Engineer: A tyrosine sits on a loop of our target, a DUF3081 domain-containing protein from Endozoicomonas, in a site that also takes in helix and strand residues. The binder is a 71-residue minibinder.

Target sequence: MDHHVDIQKCLVAFARILEKGERLEDSYLLDGITARSMDDGYTVTLSNRDCLLTIYFHNKFGLESTSQTTMDTFIKHLYQIAEQ

Starting binder: QSLTVVVKKGSPIYKDIKELAKLAEEKGLDEIYQFLIFLLGKKKITEEDKRLIEYIREVLDGDEVDFRFRN

Backbone model:
């Protein structure tokens, strides 16, 4: 688990991907990161080949990754997108 | 079934939600921001969601002169 994840920035990245990403059947894709909203309206995900970040309402989250390195890279990439 | 509006990219309601989310982000209003971002991803929003959006708009637009202000 990462020492620190800025969920607010991850949500900003989510919004950027929805705005600028390519629409797929059930998701949006930008820079190799897939953004998806669950049907319940209270869960969103951000993922790439190695990592899955699930954000629940009230800033709760789950983060799965193949390694600490892929997790750190993924989170930095999300922060980069959020700053666009 | 209540009336719902599909949130589509480029629609007026999508643009409204995005504008409000930007303002909420600038003001550090995390729960409002989260609510609005989740609405961007929903397939349908309810009449209650619409009422909340309008309420949020009135609160945030009322501070329009101070939008650069941050807590």
């Amino acid at each position: 688990m990462d020492h620190h994840v800025d969920i607010q920035k991850c949500l900003v990245a989510f919004a950027r991907i929805l705005e600028k990403g390519e629409r797929l059947e059930d998701s949006y894709l930008l820079d190799g990161i897939t953004a998806r909203s669950m049907d319940d309206g209270y869960t969103v995900t951000l993922s790439n080949r190695d990592c899955l970040l699930t954000i629940y309402f009230h800033n709760k989250f789950g983060l799965e990754s193949t390694s600490q390195t892929t997790m750190d890279t993924f989170i930095k990439h999300l922060y980069q997108i959020a700053e666009q | 079934q209540s009336l719902t509006v599909v949130v589509k990219k480029g629609s007026p309601i999508y643009k409204d939600i995005k504008e409000l989310a930007k303002l909420a982000e600038e003001k550090g209003l995390d729960e409002i921001y989260q609510f609005l971002i989740f609405l961007l991803g929903k397939k349908k929003i309810t009449e209650e969601d619409k009422r909340l959006i309008e309420y949020i708009r009135e609160v945030l637009d009322g501070d329009e002169v101070d939008f650069r202000f941050r807590n």

Analyst: All the structures and binding effects here are computed, and would take experiments to confirm.

Engineer: Take E31F, in the binder's second helix. The starting design has no reliable pose, so the glutamate's contacts are unknown. Is the variant a stronger or a weaker candidate for binding?

Analyst: Weaker, by prediction. It doesn't settle on the target either, so contacts can't explain the result. The starting design remains the incumbent, meaning the best so far, on which each new variant is built.

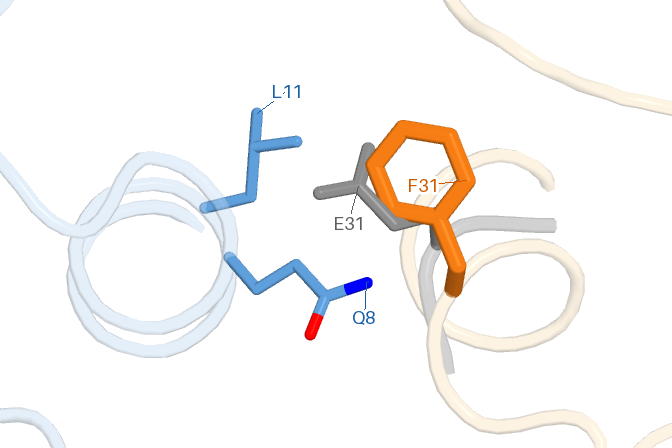
E31F near target Q8 and L11, with the old binder laid onto the new pose, the old side chain gray, the new one orange and target residues blue. Dashes in these pictures mark polar contacts in a single prediction; the description keeps to bonds found in a majority of the models.

Engineer: Next door, binder D30 also has no contacts we can trust. What's the predicted effect of D30L on binding?

Analyst: Positive. A credible pose appears, with the leucine against target helix residues Q8 and L11. A nonpolar side chain probably suits L11 better than a carboxylate, which is costly to strip of water. The swap is kept.

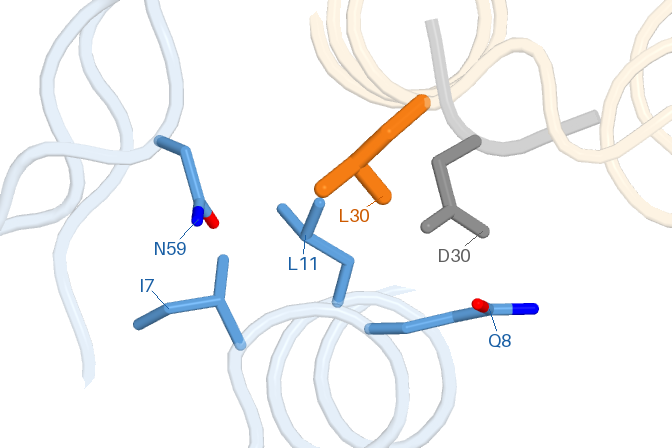
D30L with target I7, Q8, L11 and N59.

Engineer: Now E31S, I37T and K43E together. Binder E31 lies against target F57 and H58, hydrogen bonding to the latter, and I37 meets target L11 and F14. Binder loop residue K43 touches target E25 and D26 and bonds to the E25 backbone. Tighter or looser than the incumbent?

Analyst: Far looser, as modelled, and the pose becomes uncertain. Shortening E31, making position 37 more polar or putting a negative charge beside acidic target residues could each hurt, but their effects can't be separated. All are dropped.

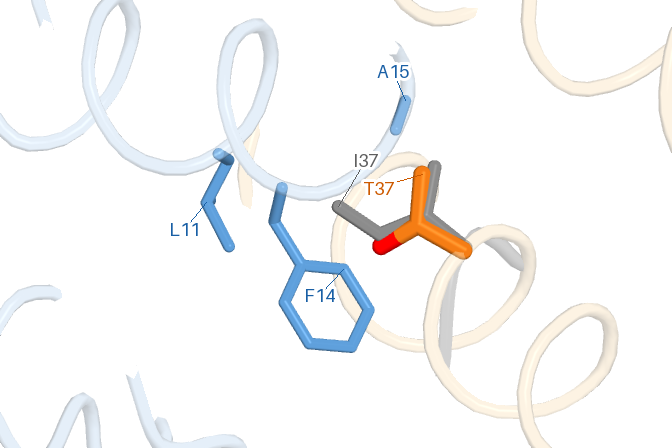
I37T with target L11, F14 and A15.

Engineer: Binder Q34, in the second helix, rests on target L11 and hydrogen bonds to the backbone of target I55, Y56 and Y42, that loop tyrosine. Would Q34V make a stronger or a weaker candidate?

Analyst: Weaker, the prediction says, with no dependable pose. Valine is shorter and its side chain can't hydrogen bond, so it presumably gives up those backbone links. Q34 stays.

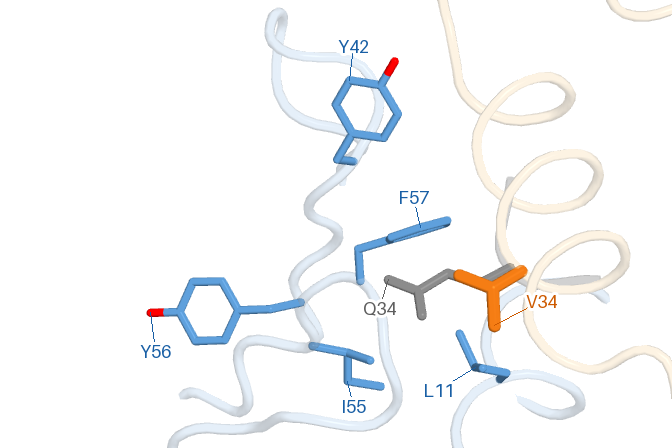
Q34V with target L11, Y42, I55, Y56 and F57.

Engineer: A turn along, binder F38 contacts target S37, M38, G41, Y42 and V44, and its backbone hydrogen bonds to S37. What does F38S do to predicted binding?

Analyst: It improves it. Serine gives up the ring's packing, keeps the bond to target S37 and adds one to the backbone of target G41. Binder K43 also loses contact with target D26. A small polar group may fit this target loop better than a bulky ring, however much the ring touches. This is the new incumbent.

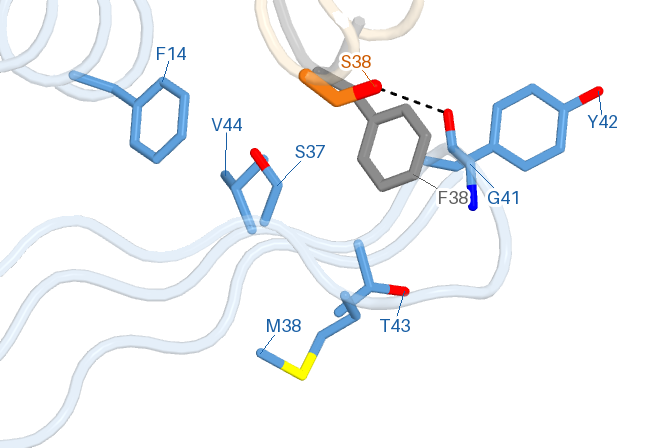
F38S with target F14, S37, M38, G41, Y42 and V44.

Engineer: In the same helix, binder F35 leans on target Y42. Relative to the incumbent, is F35W tighter or looser?

Analyst: Looser, as computed. Tryptophan only grazes target G41 and Y42, which suggests its larger ring system can't sit against the tyrosine as phenylalanine does. The incumbent stands.

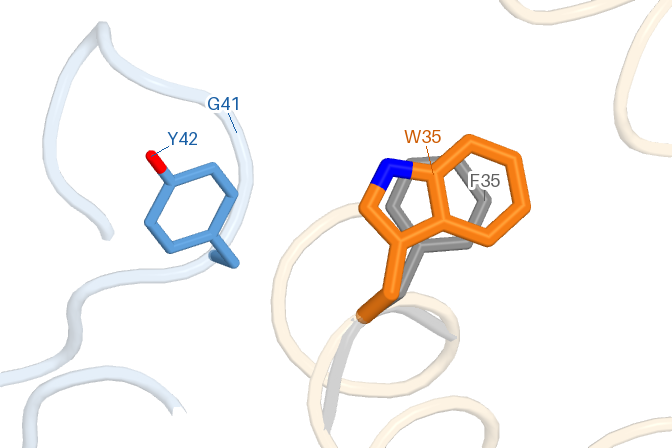
F35W with target G41 and Y42.

Engineer: R70, in the binder's C-terminal loop, has no lasting contact with the target. Is R70P a stronger or a weaker candidate?

Analyst: Stronger, in the prediction, and it carries forward. The proline just brushes target Y42, and binder N71 now packs against that ring. Proline restricts the backbone, so it may steady the tail beside the tyrosine.

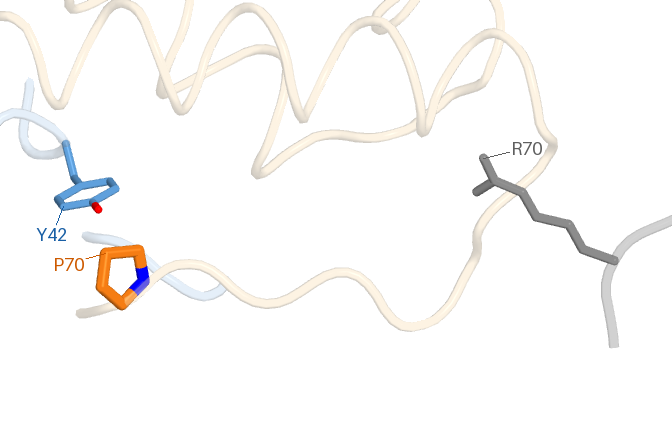
R70P near target Y42, with the old binder laid onto the new pose.

Engineer: Back to binder F35, still against target Y42. What's the expected effect of F35Y?

Analyst: Neutral. Tyrosine packs against Y42 too. The six-membered ring probably does the work, with the hydroxyl adding little. The incumbent keeps F35.

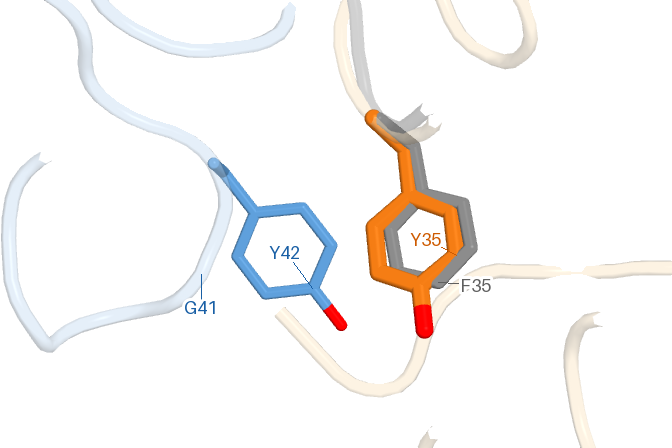
F35Y with target G41 and Y42.

Engineer: S2 sits in the binder's N-terminal loop, without a regular partner on the target. Is S2N tighter or looser?

Analyst: Neither; predicted affinity about matches the incumbent's. Asparagine finds no partner either, so this polar exchange seems to leave the interface alone. It isn't kept.

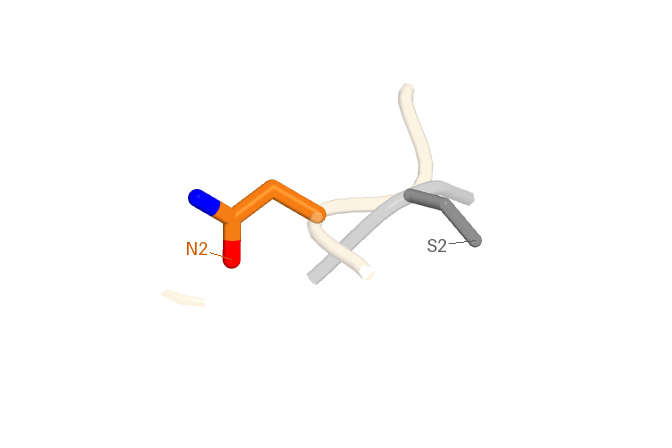
S2N, with no target residue close enough to draw.

Engineer: Binder Q34 now touches target L11 and F57, and still bonds to the backbone of target Y42, I55 and Y56. Would Q34D be stronger or weaker?

Analyst: Much weaker, by prediction, and the binder can't be placed with confidence. Aspartate is shorter, is charged and lacks the amide's hydrogen bond donor, any of which could spoil the fit to that backbone. Q34 stays.

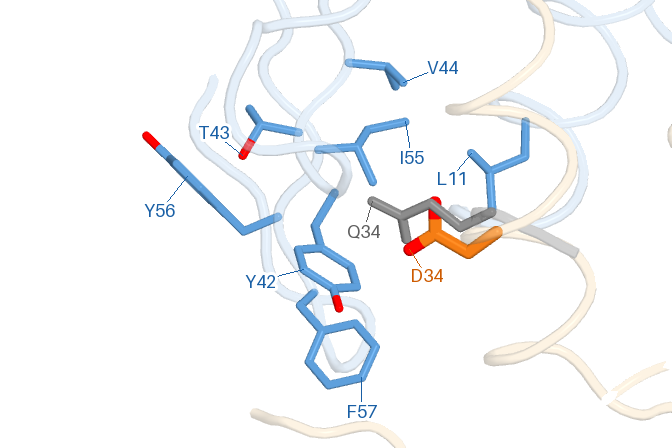
Q34D with target L11, Y42, T43, V44, I55, Y56 and F57.

Engineer: Consider Y33F, F35Y and D66E together. In the binder's second helix, Y33 covers target L11 and V12 and F35 meets target Y42, while binder loop residue D66 makes no stable contact. What's the effect on binding?

Analyst: Neutral, as modelled. Both rings keep their partners, E66 still has none, and binder K9 gains contact with target E19. The hydroxyl at position 33 looks dispensable against that nonpolar patch, though the swaps could be offsetting one another. The incumbent is unchanged.

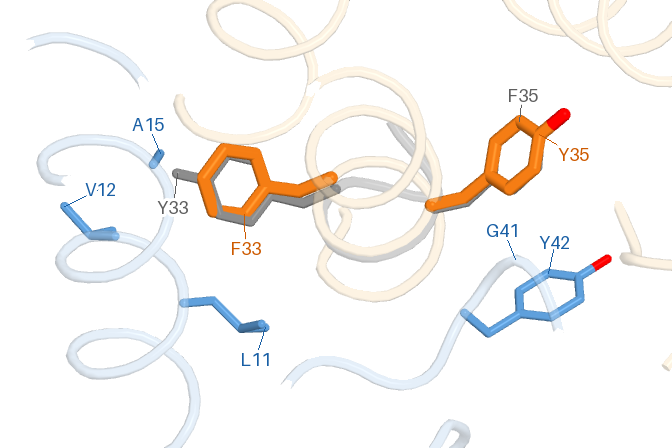
Y33F and F35Y with target L11, V12, A15, G41 and Y42.

Engineer: What about Q34E? The binder's glutamine has the same partners, target L11 and F57 plus the backbone of Y42, I55 and Y56. Tighter or looser?

Analyst: Far looser in the prediction, so it is discarded. Glutamate still touches target L11 and F57, but bonds to the backbone of target H58 and N59 instead. Elsewhere, binder L30, K42 and D49 gain contacts with target N59, G41 and Y42 respectively, while binder I37, S38 and F69 lose theirs with target L11, G41 and Y42. Glutamate has glutamine's reach, so length alone isn't enough. Like valine and aspartate, it lacks a side-chain donor, which is probably what the target backbone needs here.

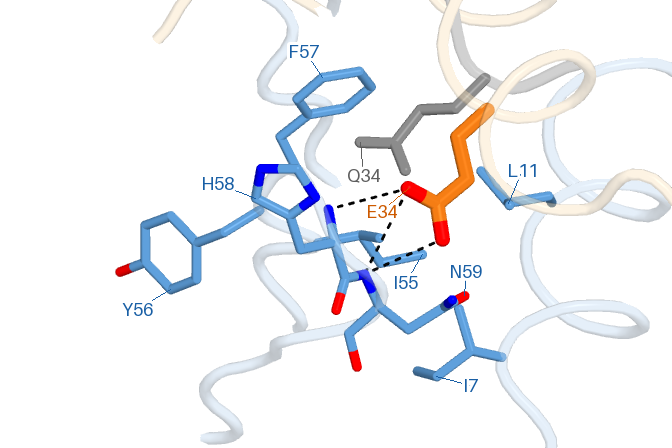
Q34E with target L11, I55, Y56, F57, H58 and N59.

Engineer: Next are E25L, F35Y and Y55R together. E25, in the binder's first helix, skims target Q8 and V12. Binder F35 lies on target Y42, and Y55, in the binder's third helix, has no persistent contact. Stronger or weaker?

Analyst: Stronger, as computed, and all three swaps enter the incumbent. L25 packs against target Q8 and V12, Y35 reaches target F57 as well as Y42, and R55 has no steady partner. Binder K9 gains contact with target E19. Leucine plausibly extends the nonpolar cover over the target helix. F35Y alone is neutral in the earlier prediction, but no single swap can take the credit here.

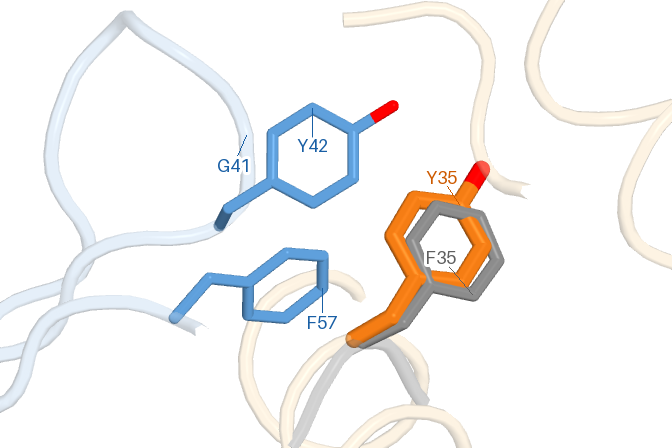
F35Y with target G41, Y42 and F57.

Engineer: K18, in the binder's first helix, only just reaches target E19. What's the predicted effect of K18R?

Analyst: Negative, and strongly so. Arginine holds no target contact, and the pose shifts. Binder L25 and L30 pick up target L11, and binder Y33 picks up target F14, but binder K9 loses its packing against target E19 and its bonds to the backbone of target L18 and E19. That loss may outweigh the gains, even though the swap preserves charge. K18 stays.

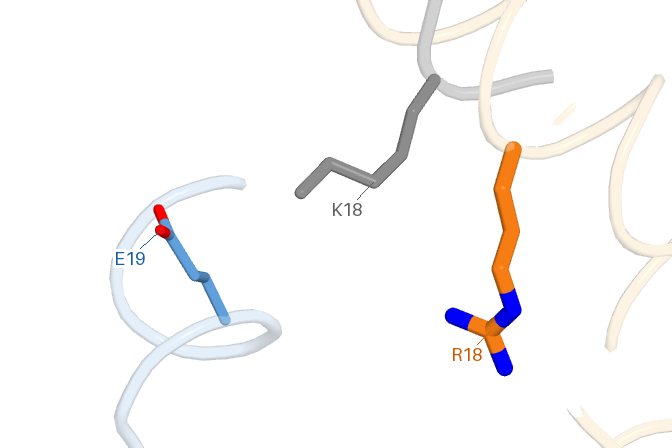
K18R with target E19.

Engineer: Now Q34G, I37M and L40H, all in the binder's second helix. Q34 has its backbone bonds and touches target L11 and F57, I37 sits on target L11, F14 and A15, and L40 lightly contacts target L18 and Y28. Tighter or looser than the incumbent?

Analyst: Far looser, by prediction, with no trustworthy pose. Losing the amide fits the other results at position 34, and glycine tends to destabilize helices, but the other swaps may contribute. None is kept.

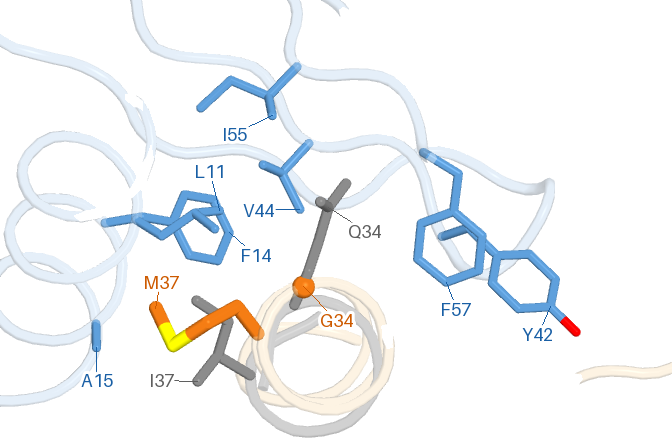
Q34G and I37M with target L11, F14, A15, Y42, I55 and F57, the variant laid onto the earlier design's pose.

Engineer: I13, in the binder's first helix, makes no consistent contact with the target. Would I13A be a stronger or a weaker candidate?

Analyst: Much weaker, the prediction says. Alanine makes no such contact either, so the interface doesn't explain it. Isoleucine may support the binder's own fold, and it stays.

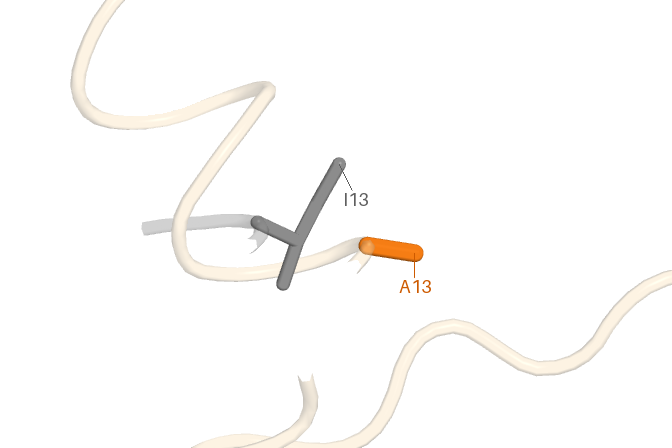
I13A, with no target residue near enough to show.

Engineer: Binder L40 sits at the fringe of target L18 and Y28. What's the expected effect of L40K alone?

Analyst: Strongly negative, and the pose is no longer well defined. A charge may be unwelcome beside those largely nonpolar side chains, or leucine may help hold the binder together. The incumbent stands.

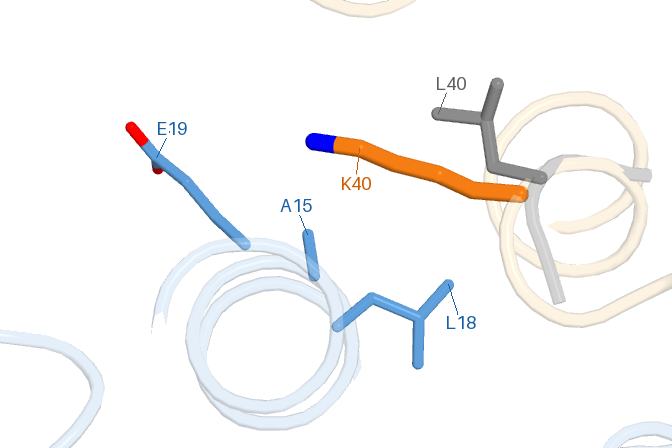
L40K with target A15, L18 and E19, the variant laid onto the earlier design's pose.

Engineer: Which design comes out best overall?

Analyst: The one carrying E25L, D30L, F35Y, F38S, Y55R and R70P. It is predicted to bind far better than the start, and its modelled interface is confident.

Final binder: QSLTVVVKKGSPIYKDIKELAKLALEKGLLEIYQYLISLLGKKKITEEDKRLIERIREVLDGDEVDFRFPN

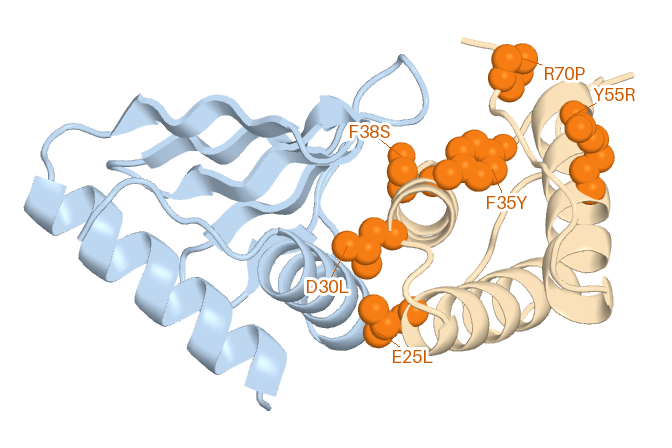
The final complex, with the target pale blue, the binder pale orange and side chains that differ from the start as orange spheres.

Engineer: So what does this target want from a binder?

Analyst: The predictions favor an interface built on the binder's second helix, with glutamine at 34 bonding to the backbone of target Y42, I55 and Y56. Along the target helix they favor nonpolar packing: binder L30 on Q8, L25 on Q8 and V12, an aromatic ring at 33 on L11 and V12, and I37 on L11, F14 and A15.

Around target Y42, they favor phenylalanine or tyrosine at binder position 35, a small serine at 38 bonding to target S37 and G41, and proline at 70, beside binder F69, which rests on target Y42 and F57. Further hydrogen bonds run from binder E31 to target H58, and from binder K9 to the backbone of target L18 and E19.

They disfavor acidic or shorter side chains at binder position 34, aspartate at 30, tryptophan at 35, phenylalanine at 38 and lysine at 40, as well as phenylalanine at 31, though that comparison lacks a reliable pose. They also favor keeping binder I13 and K18, however little those residues touch the target.